# Side-chain swaps in a minibinder against a bacteriocin

Our target is a bacteriocin from Pseudomonadota.

Target sequence: MKELTLNEMEYISGGFNLFGAASSFASFVANSGVGFTSFVLTSGTAFASFVGDSAMAFGSFLTGQSNWETFVTAGKENWGSFVNTAGNSWNTFVNNAASDWNTFLTKASA

Starting binder sequence: DLRRKLLERRFKNVKRIMHEATEEAKRQNERMLDAAGASKGAKKAAFNFLDFLEFMAVKAMNKLEARAQ

Modelled complex:
Amino acid sequence: MKELTLNEMEYISGGFNLFGAASSFASFVANSGVGFTSFVLTSGTAFASFVGDSAMAFGSFLTGQSNWETFVTAGKENWGSFVNTAGNSWNTFVNNAASDWNTFLTKASA
Amino acid sequence: DLRRKLLERRFKNVKRIMHEATEEAKRQNERMLDAAGASKGAKKAAFNFLDFLEFMAVKAMNKLEARAQ
């Protein structure tokens, strides 16, 4: 039995854009997968930096190079930097994923 | 009838193509995570996320199929 082309599939389907749905989903899942993975890697790296920076600040306190107030301030700043970096990466991912999802729905509904 | 059967076959084919695209995305993201030295937990999170995207898309396609019948 002869395989149908994607254009023939659209014609037989009575006007539903099934080719557009399949192709836009492939783009959506590929782009959103990369975006999510990038968020995971960015957030993991930022957290590792928070841990390392805070450990160094604590070591400076223990050796007498700094005081308790300096250590606490450093910890607060390091946590704030982590939250900001992770939060920005998440917002970028969500915005891009939402845009691509709407494109998929639009093409599937056309 | 014949039109209903053709529509069911076409929607089934679209869902299969969508599944194949999801599986390819998993392989691509696994390569990215392996290159970065990421944990098993990161890989599992990425795979679960991609499965969720496919689930949402299949749900949308099922709704469209019901309207076409």

Every structure and binding outcome here is a computer prediction, and none has been measured.

## The two helices and their nonpolar contacts

We begin with Val14Leu and Thr22Ala, a variant that underperforms its parent, the starting design, in silico. On the binder's first helix, Val14 rests against target Leu18, while Thr22 grazes target Phe25 and Val29. The variant has no reliable bound structure, so we cannot see its contacts or say which swap is responsible.

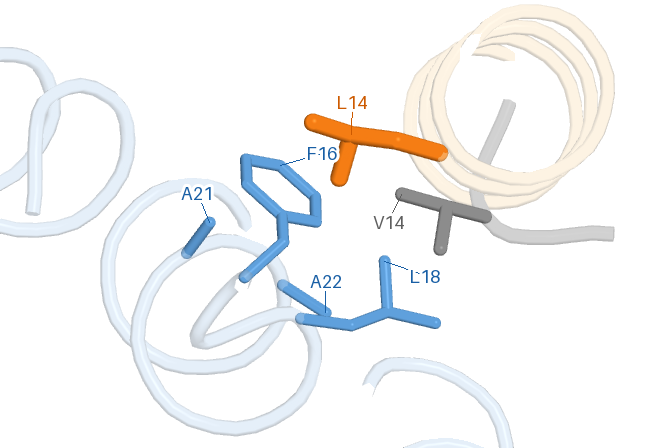
Val14Leu, with the old side chain in gray, the new one in orange, and target Phe16, Leu18, Ala21 and Ala22 in blue. The close-ups each come from a single predicted structure, whose polar contacts are dashed; the discussion ignores those that don't recur across predictions.

Ala21Thr with Ala36Leu is predicted to weaken binding. In the parent, binder Ala21 lies against target Phe25 and Ala26, and binder Ala36 meets target Leu41. Both swaps add bulk where a methyl group already reaches the target, so crowding is plausible, although the new pose is too uncertain to check.

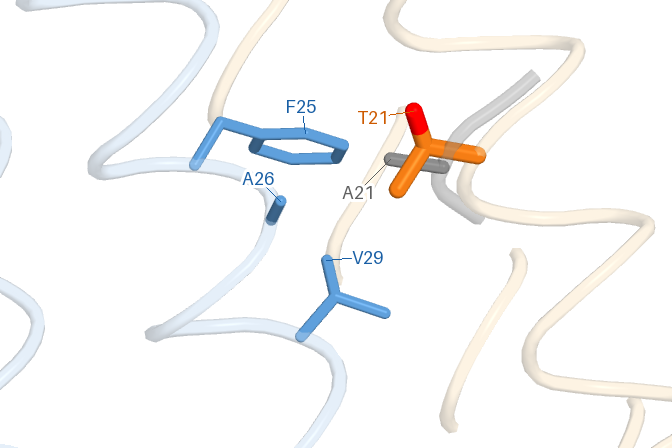
Ala21Thr beside target Phe25, Ala26 and Val29.

On the second helix, Leu50Val is expected to hurt. Binder Leu50 only brushes target Val29 and Gly33, yet the variant cannot be placed with confidence. Such light contacts explain little; perhaps valine, shorter and less comfortable in a helix, supports the binder's fold less well.

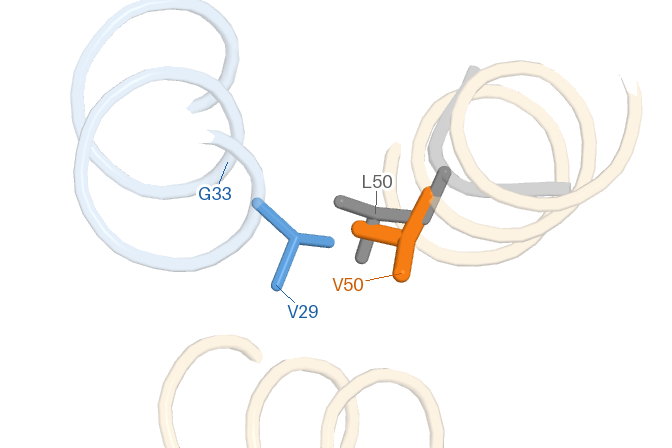
Leu50Val near target Val29 and Gly33.

Now take Met18Trp with Ala36Met, which underperforms by a wide margin in silico. The parent sets Met18 against target Phe25 and Ala36 against target Leu41. Both replacements are larger and still hydrophobic, but no dependable pose emerges. Extra greasy surface may be useless when its shape does not fit.

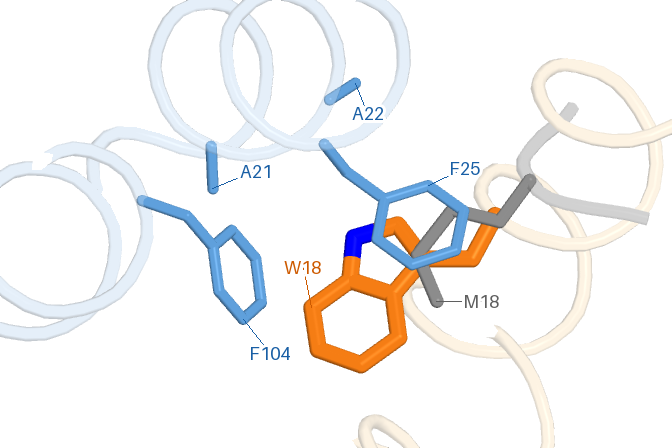
Met18Trp among target Ala21, Ala22, Phe25 and Phe104.

Ala45Phe with Met61Leu leaves predicted binding about the same. Binder Phe45 keeps alanine's contact with target Phe36 and reaches target Val40 too. Binder position 61 trades target Ala21 for Phe104, and binder Glu54 settles against target Phe25. The contacts shift without a net benefit, so we keep the parent.

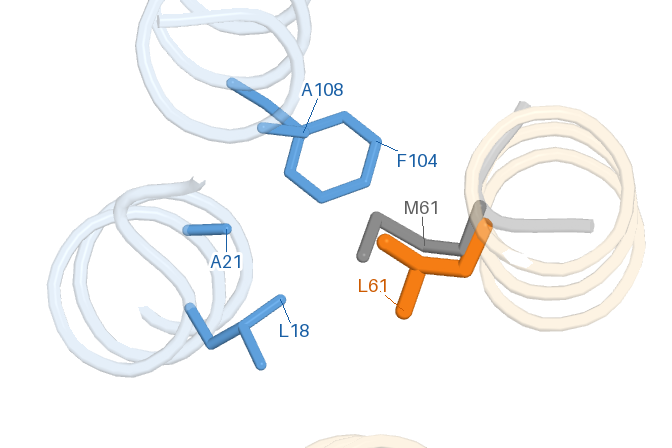
Met61Leu with target Leu18, Ala21, Phe104 and Ala108.

## Around target Leu18 and the aromatic side chains

Arg10Pro together with Ala57Gly is predicted to weaken binding. Binder Arg10 originally leans on target Leu18, and binder Ala57 on target Phe25 and Phe104. Proline removes a helical backbone hydrogen bond, while glycine adds flexibility. With the pose unresolved, this pair alone cannot tell us which matters.

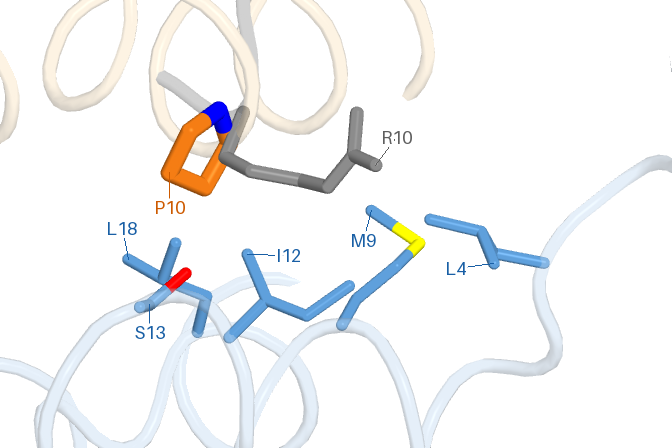
Arg10Pro, laid onto the parent's pose, near target Ile12, Ser13 and Leu18.

The pair Met56Trp and Ala57Tyr is expected to hurt. In the parent, Met56 touches target Trp101, next to Ala57's contacts with target Phe25 and Phe104. Aromatic rings can pack well together, but they need room. The variant has no trustworthy placement, possibly because that room is lacking.

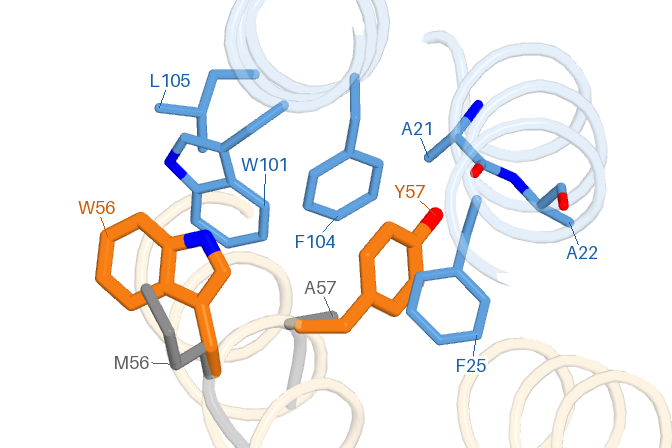
Met56Trp and Ala57Tyr, laid onto the parent's pose, with target Phe25, Trp101 and Phe104.

Ala57Asp alone is predicted to weaken binding severely. It puts a carboxylate where a methyl group meets target Phe25 and Phe104, and the pose becomes unreliable. Aspartate is larger than alanine and costly to strip of water, and these nonpolar rings probably offer little in return.

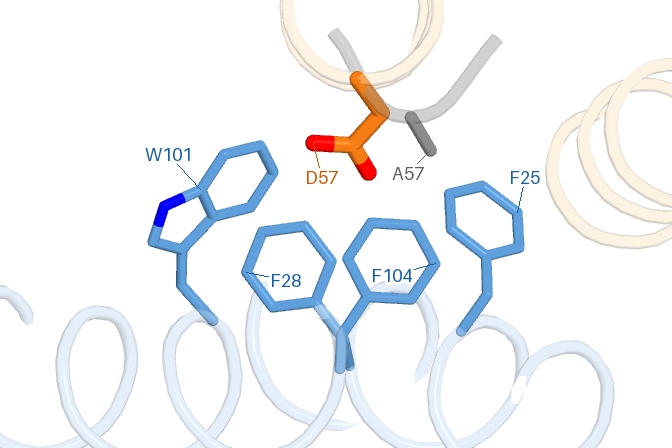
Ala57Asp among target Phe25, Phe28, Trp101 and Phe104.

Combining Arg10Leu with Met56Ala gives a variant that underperforms in silico. The first swap removes a charge beside target Leu18, and the second cuts away most of the side chain that reaches target Trp101. Either could be costly, and we have no firm structure to help us choose.

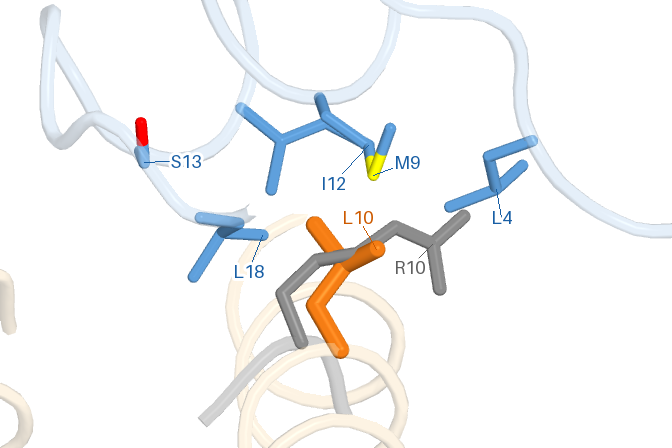
Arg10Leu near target Met9, Ile12, Ser13 and Leu18.

With Ala45Trp, predicted binding is essentially unchanged. Binder Ala45 sits against target Phe36, whereas the much larger tryptophan only skims it. The position seems to tolerate bulk without necessarily putting it to use, and the starting design remains the parent.

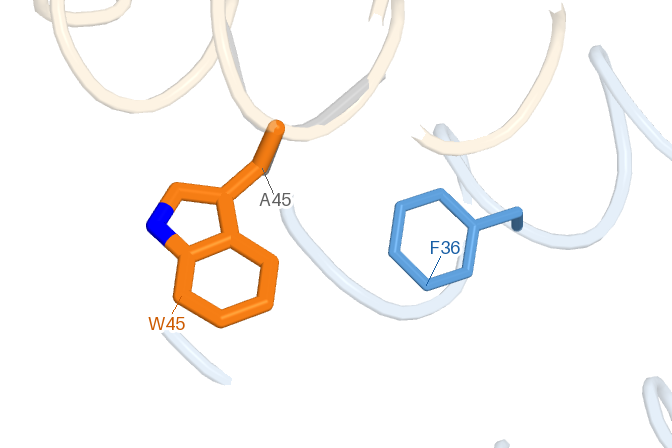
Ala45Trp beside target Phe36.

Arg10Ala with Ala57Leu is expected to hurt badly. Alanine shortens the binder side chain that meets target Leu18, while leucine enlarges the one facing target Phe25 and Phe104. No credible pose results. Limited space at binder position 57 would fit the tyrosine and aspartate variants too, but losing Arg10 may contribute.

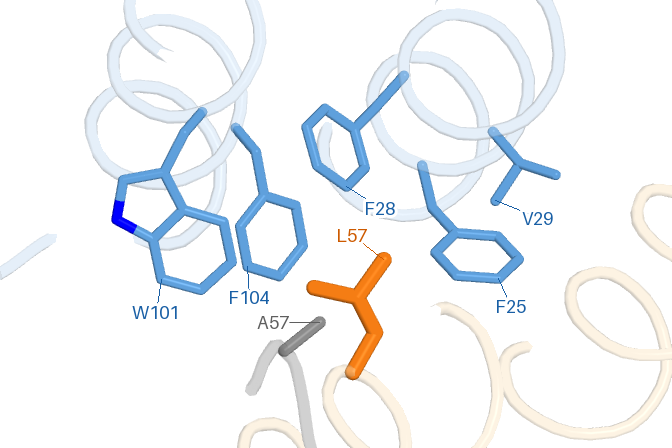
Ala57Leu with target Phe25, Phe28, Val29, Trp101 and Phe104.

Next, Met18Asp with Met56Leu underperforms in silico. The parent's methionines lie against target Phe25 and Trp101 respectively, and their flexible chains suit the faces of rings. One swap brings charge and the other branching. The new contacts are uncertain, and the two effects cannot be separated.

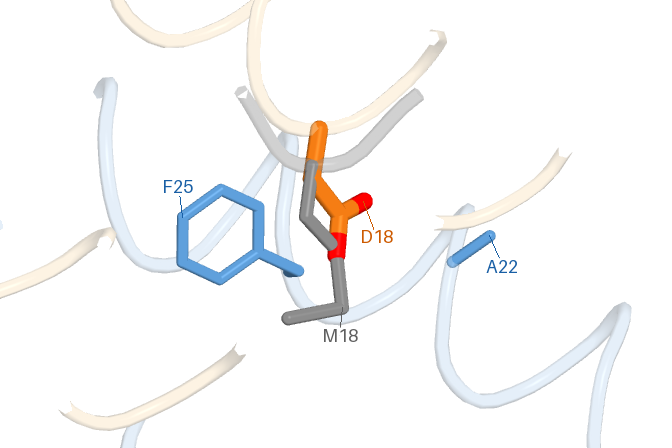
Met18Asp near target Ala22 and Phe25.

Met18Arg by itself is predicted to weaken binding sharply. Methionine's contact with target Phe25 gives way to a complex that cannot be modelled reliably. Alongside the aspartate and tryptophan variants, this suggests that binder position 18 prefers an uncharged side chain of moderate size.

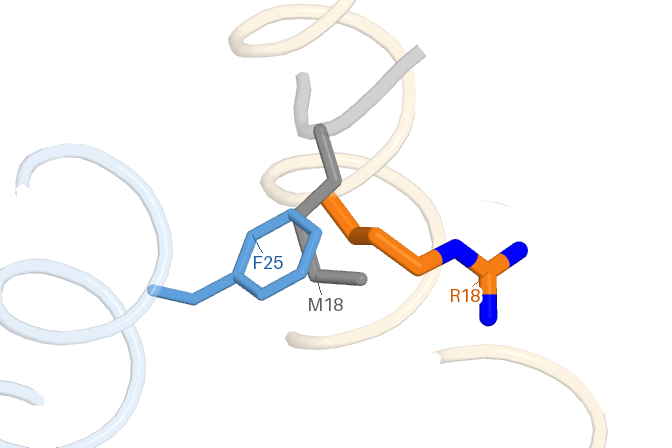
Met18Arg beside target Phe25.

Val14Arg paired with Leu53Ile is expected to hurt. Binder Val14 contacts target Leu18, and binder Leu53 nestles against target Phe28 and Val29. Arginine brings charge to a nonpolar contact, while isoleucine moves a branch closer to the backbone. Either might disturb packing, but the variant's pose is unclear.

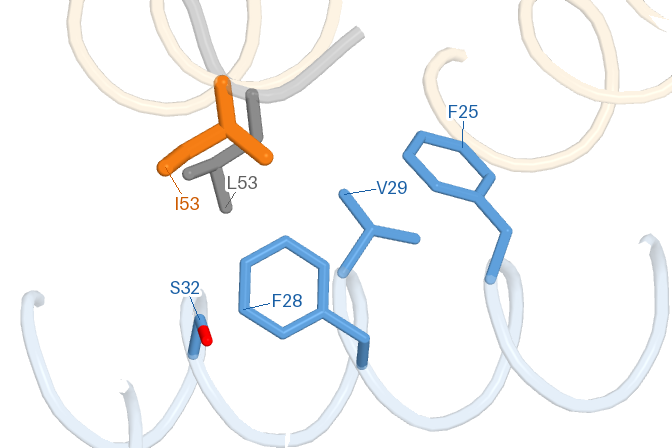
Leu53Ile with target Phe25, Phe28, Val29 and Ser32.

Ala57Gly on its own outperforms the parent in silico. Where alanine presses on target Phe25 and Phe104, glycine makes only glancing contact with those rings and target Trp101. Elsewhere, binder Ala60 gains a contact with target Phe104, and binder Ala21 loses its contact with target Phe25. Removing the methyl group may let the helix settle differently against the rings.

We carry Gly57 forward in the new parent. This result also points to proline as the liability in the earlier pairing of Arg10Pro with Ala57Gly.

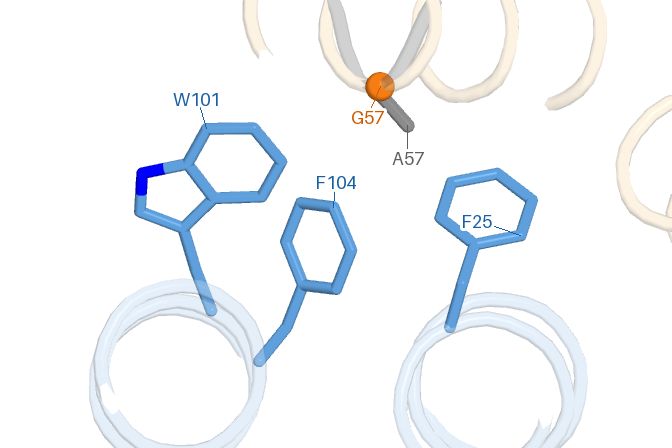
Ala57Gly among target Phe25, Trp101 and Phe104.

## Around target Phe36, Thr37 and Phe104

On this parent, Ala42Tyr with Ala45Trp makes no appreciable difference in silico. Binder Ala42 hardly reaches target Val40, whereas tyrosine lies against both Val40 and Leu41. Tryptophan again loosens the contact with target Phe36, and binder Ile17 picks up target Ala22. Added contacts need not mean a better design, and neither swap is kept.

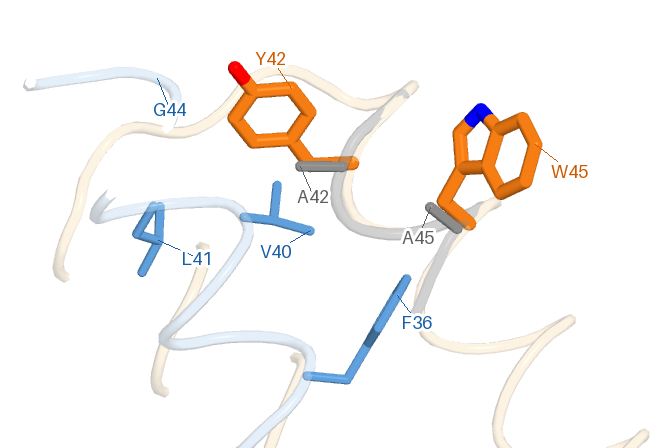
Ala42Tyr and Ala45Trp with target Phe36, Val40, Leu41 and Gly44.

Ala46Val with Ala60Glu is predicted to strengthen binding greatly. Binder Val46 fits against target Phe36 and Thr37, which alanine scarcely touches. Binder Glu60 extends alanine's contact with target Phe104 to include Trp101 and Leu105, and binder Leu7 now meets target Ser13.

Valine plausibly fills a small gap, while glutamate may lay its methylene groups on the nonpolar surface and keep its charge in water. We cannot credit either separately, and both pass into the new parent.

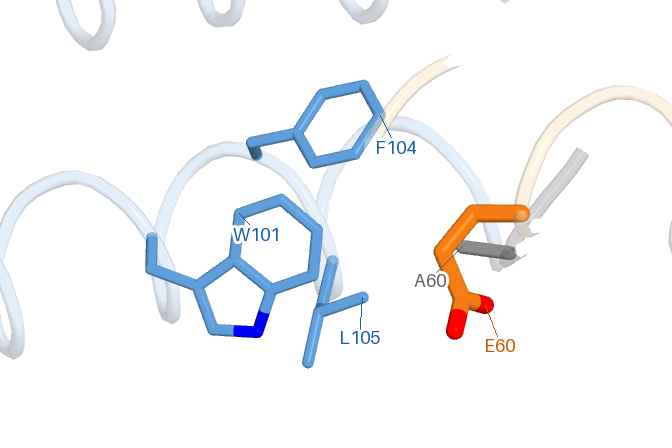
Ala60Glu beside target Trp101, Phe104 and Leu105.

Asn29Asp performs about as well as that parent in silico. Binder Asn29 touches target Gly33 and hydrogen bonds to target Thr37. The similarly shaped aspartate keeps the first contact and loses the bond, which suggests that the bond is dispensable here. We stay with Asn29.

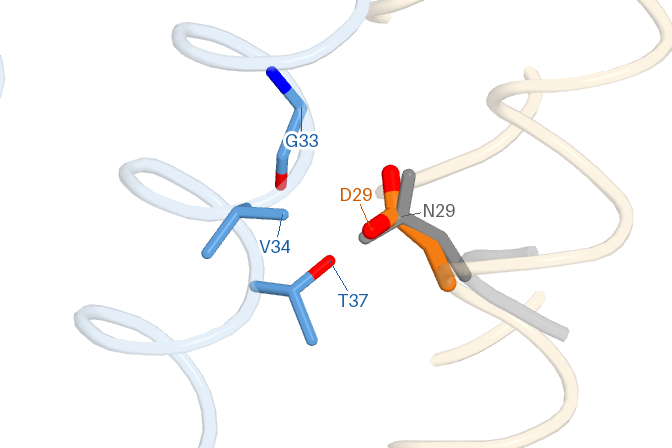
Asn29Asp near target Gly33, Val34 and Thr37.

Ala45Leu together with Glu54Gln is expected to help. In the current parent, Ala45 only grazes target Phe36, and leucine makes a fuller contact. Binder position 54 loses its charge but touches target Phe25 just as lightly. Meanwhile, binder Met61 gains a contact with target Ala21, and binder Glu60 loses target Trp101.

Leucine may fit well, or a neutral side chain may be easier to accommodate near target Phe25. Since phenylalanine at binder position 45 also reaches target Phe36 in a variant with no net gain, that contact alone is an uncertain explanation. Both swaps are carried forward.

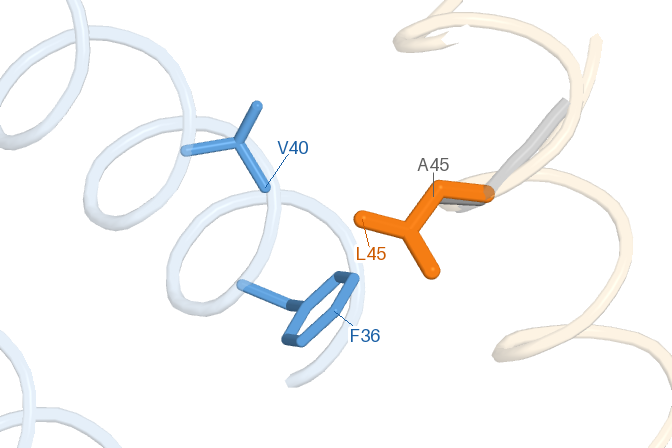
Ala45Leu with target Phe36 and Val40.

## The whole interface

The best design overall carries Ala45Leu, Ala46Val, Glu54Gln, Ala57Gly and Ala60Glu, all on the second helix. It far outperforms the starting design in silico, and its interface is predicted with confidence.

Final binder sequence: DLRRKLLERRFKNVKRIMHEATEEAKRQNERMLDAAGASKGAKKLVFNFLDFLQFMGVKEMNKLEARAQ

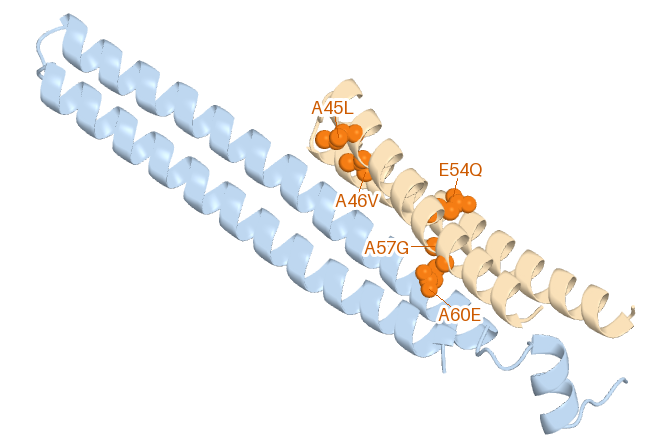
The final complex, with the target in pale blue, the binder in pale orange, and side chains that differ from the start as orange spheres.

So what does this target want? The predictions favor a long, mostly nonpolar face spread over two helices. On the first, binder Phe11 and Val14 meet target Leu18, binder Met18 meets target Phe25, and binder Met32, Leu33 and Ala36 cover the stretch from target Val34 to Leu41. Binder Arg3 and Asn29 add hydrogen bonds to target Tyr11 and Thr37, though the latter bond appears optional.

On the second helix, binder Leu45, Val46 and Phe49 gather around target Phe36. Binder Leu53 covers target Phe28 and Val29, binder Met56 meets target Trp101, and binder Glu60 and Met61 share target Phe104. The clearest single preference is for glycine at binder position 57. Valine at 46 with glutamate at 60, and leucine at 45 with glutamine at 54, are favored as pairs.

The predictions argue against arginine at binder position 18, aspartate at 57, proline at 10 and valine at 50. Less directly, they discourage extra bulk at 18 and 57, while large rings at 42 and 45 bring no evident gain. They favor side chains sized to the available space: moderate and nonpolar across much of the face, and as small as possible where the second helix passes target Phe25 and Phe104.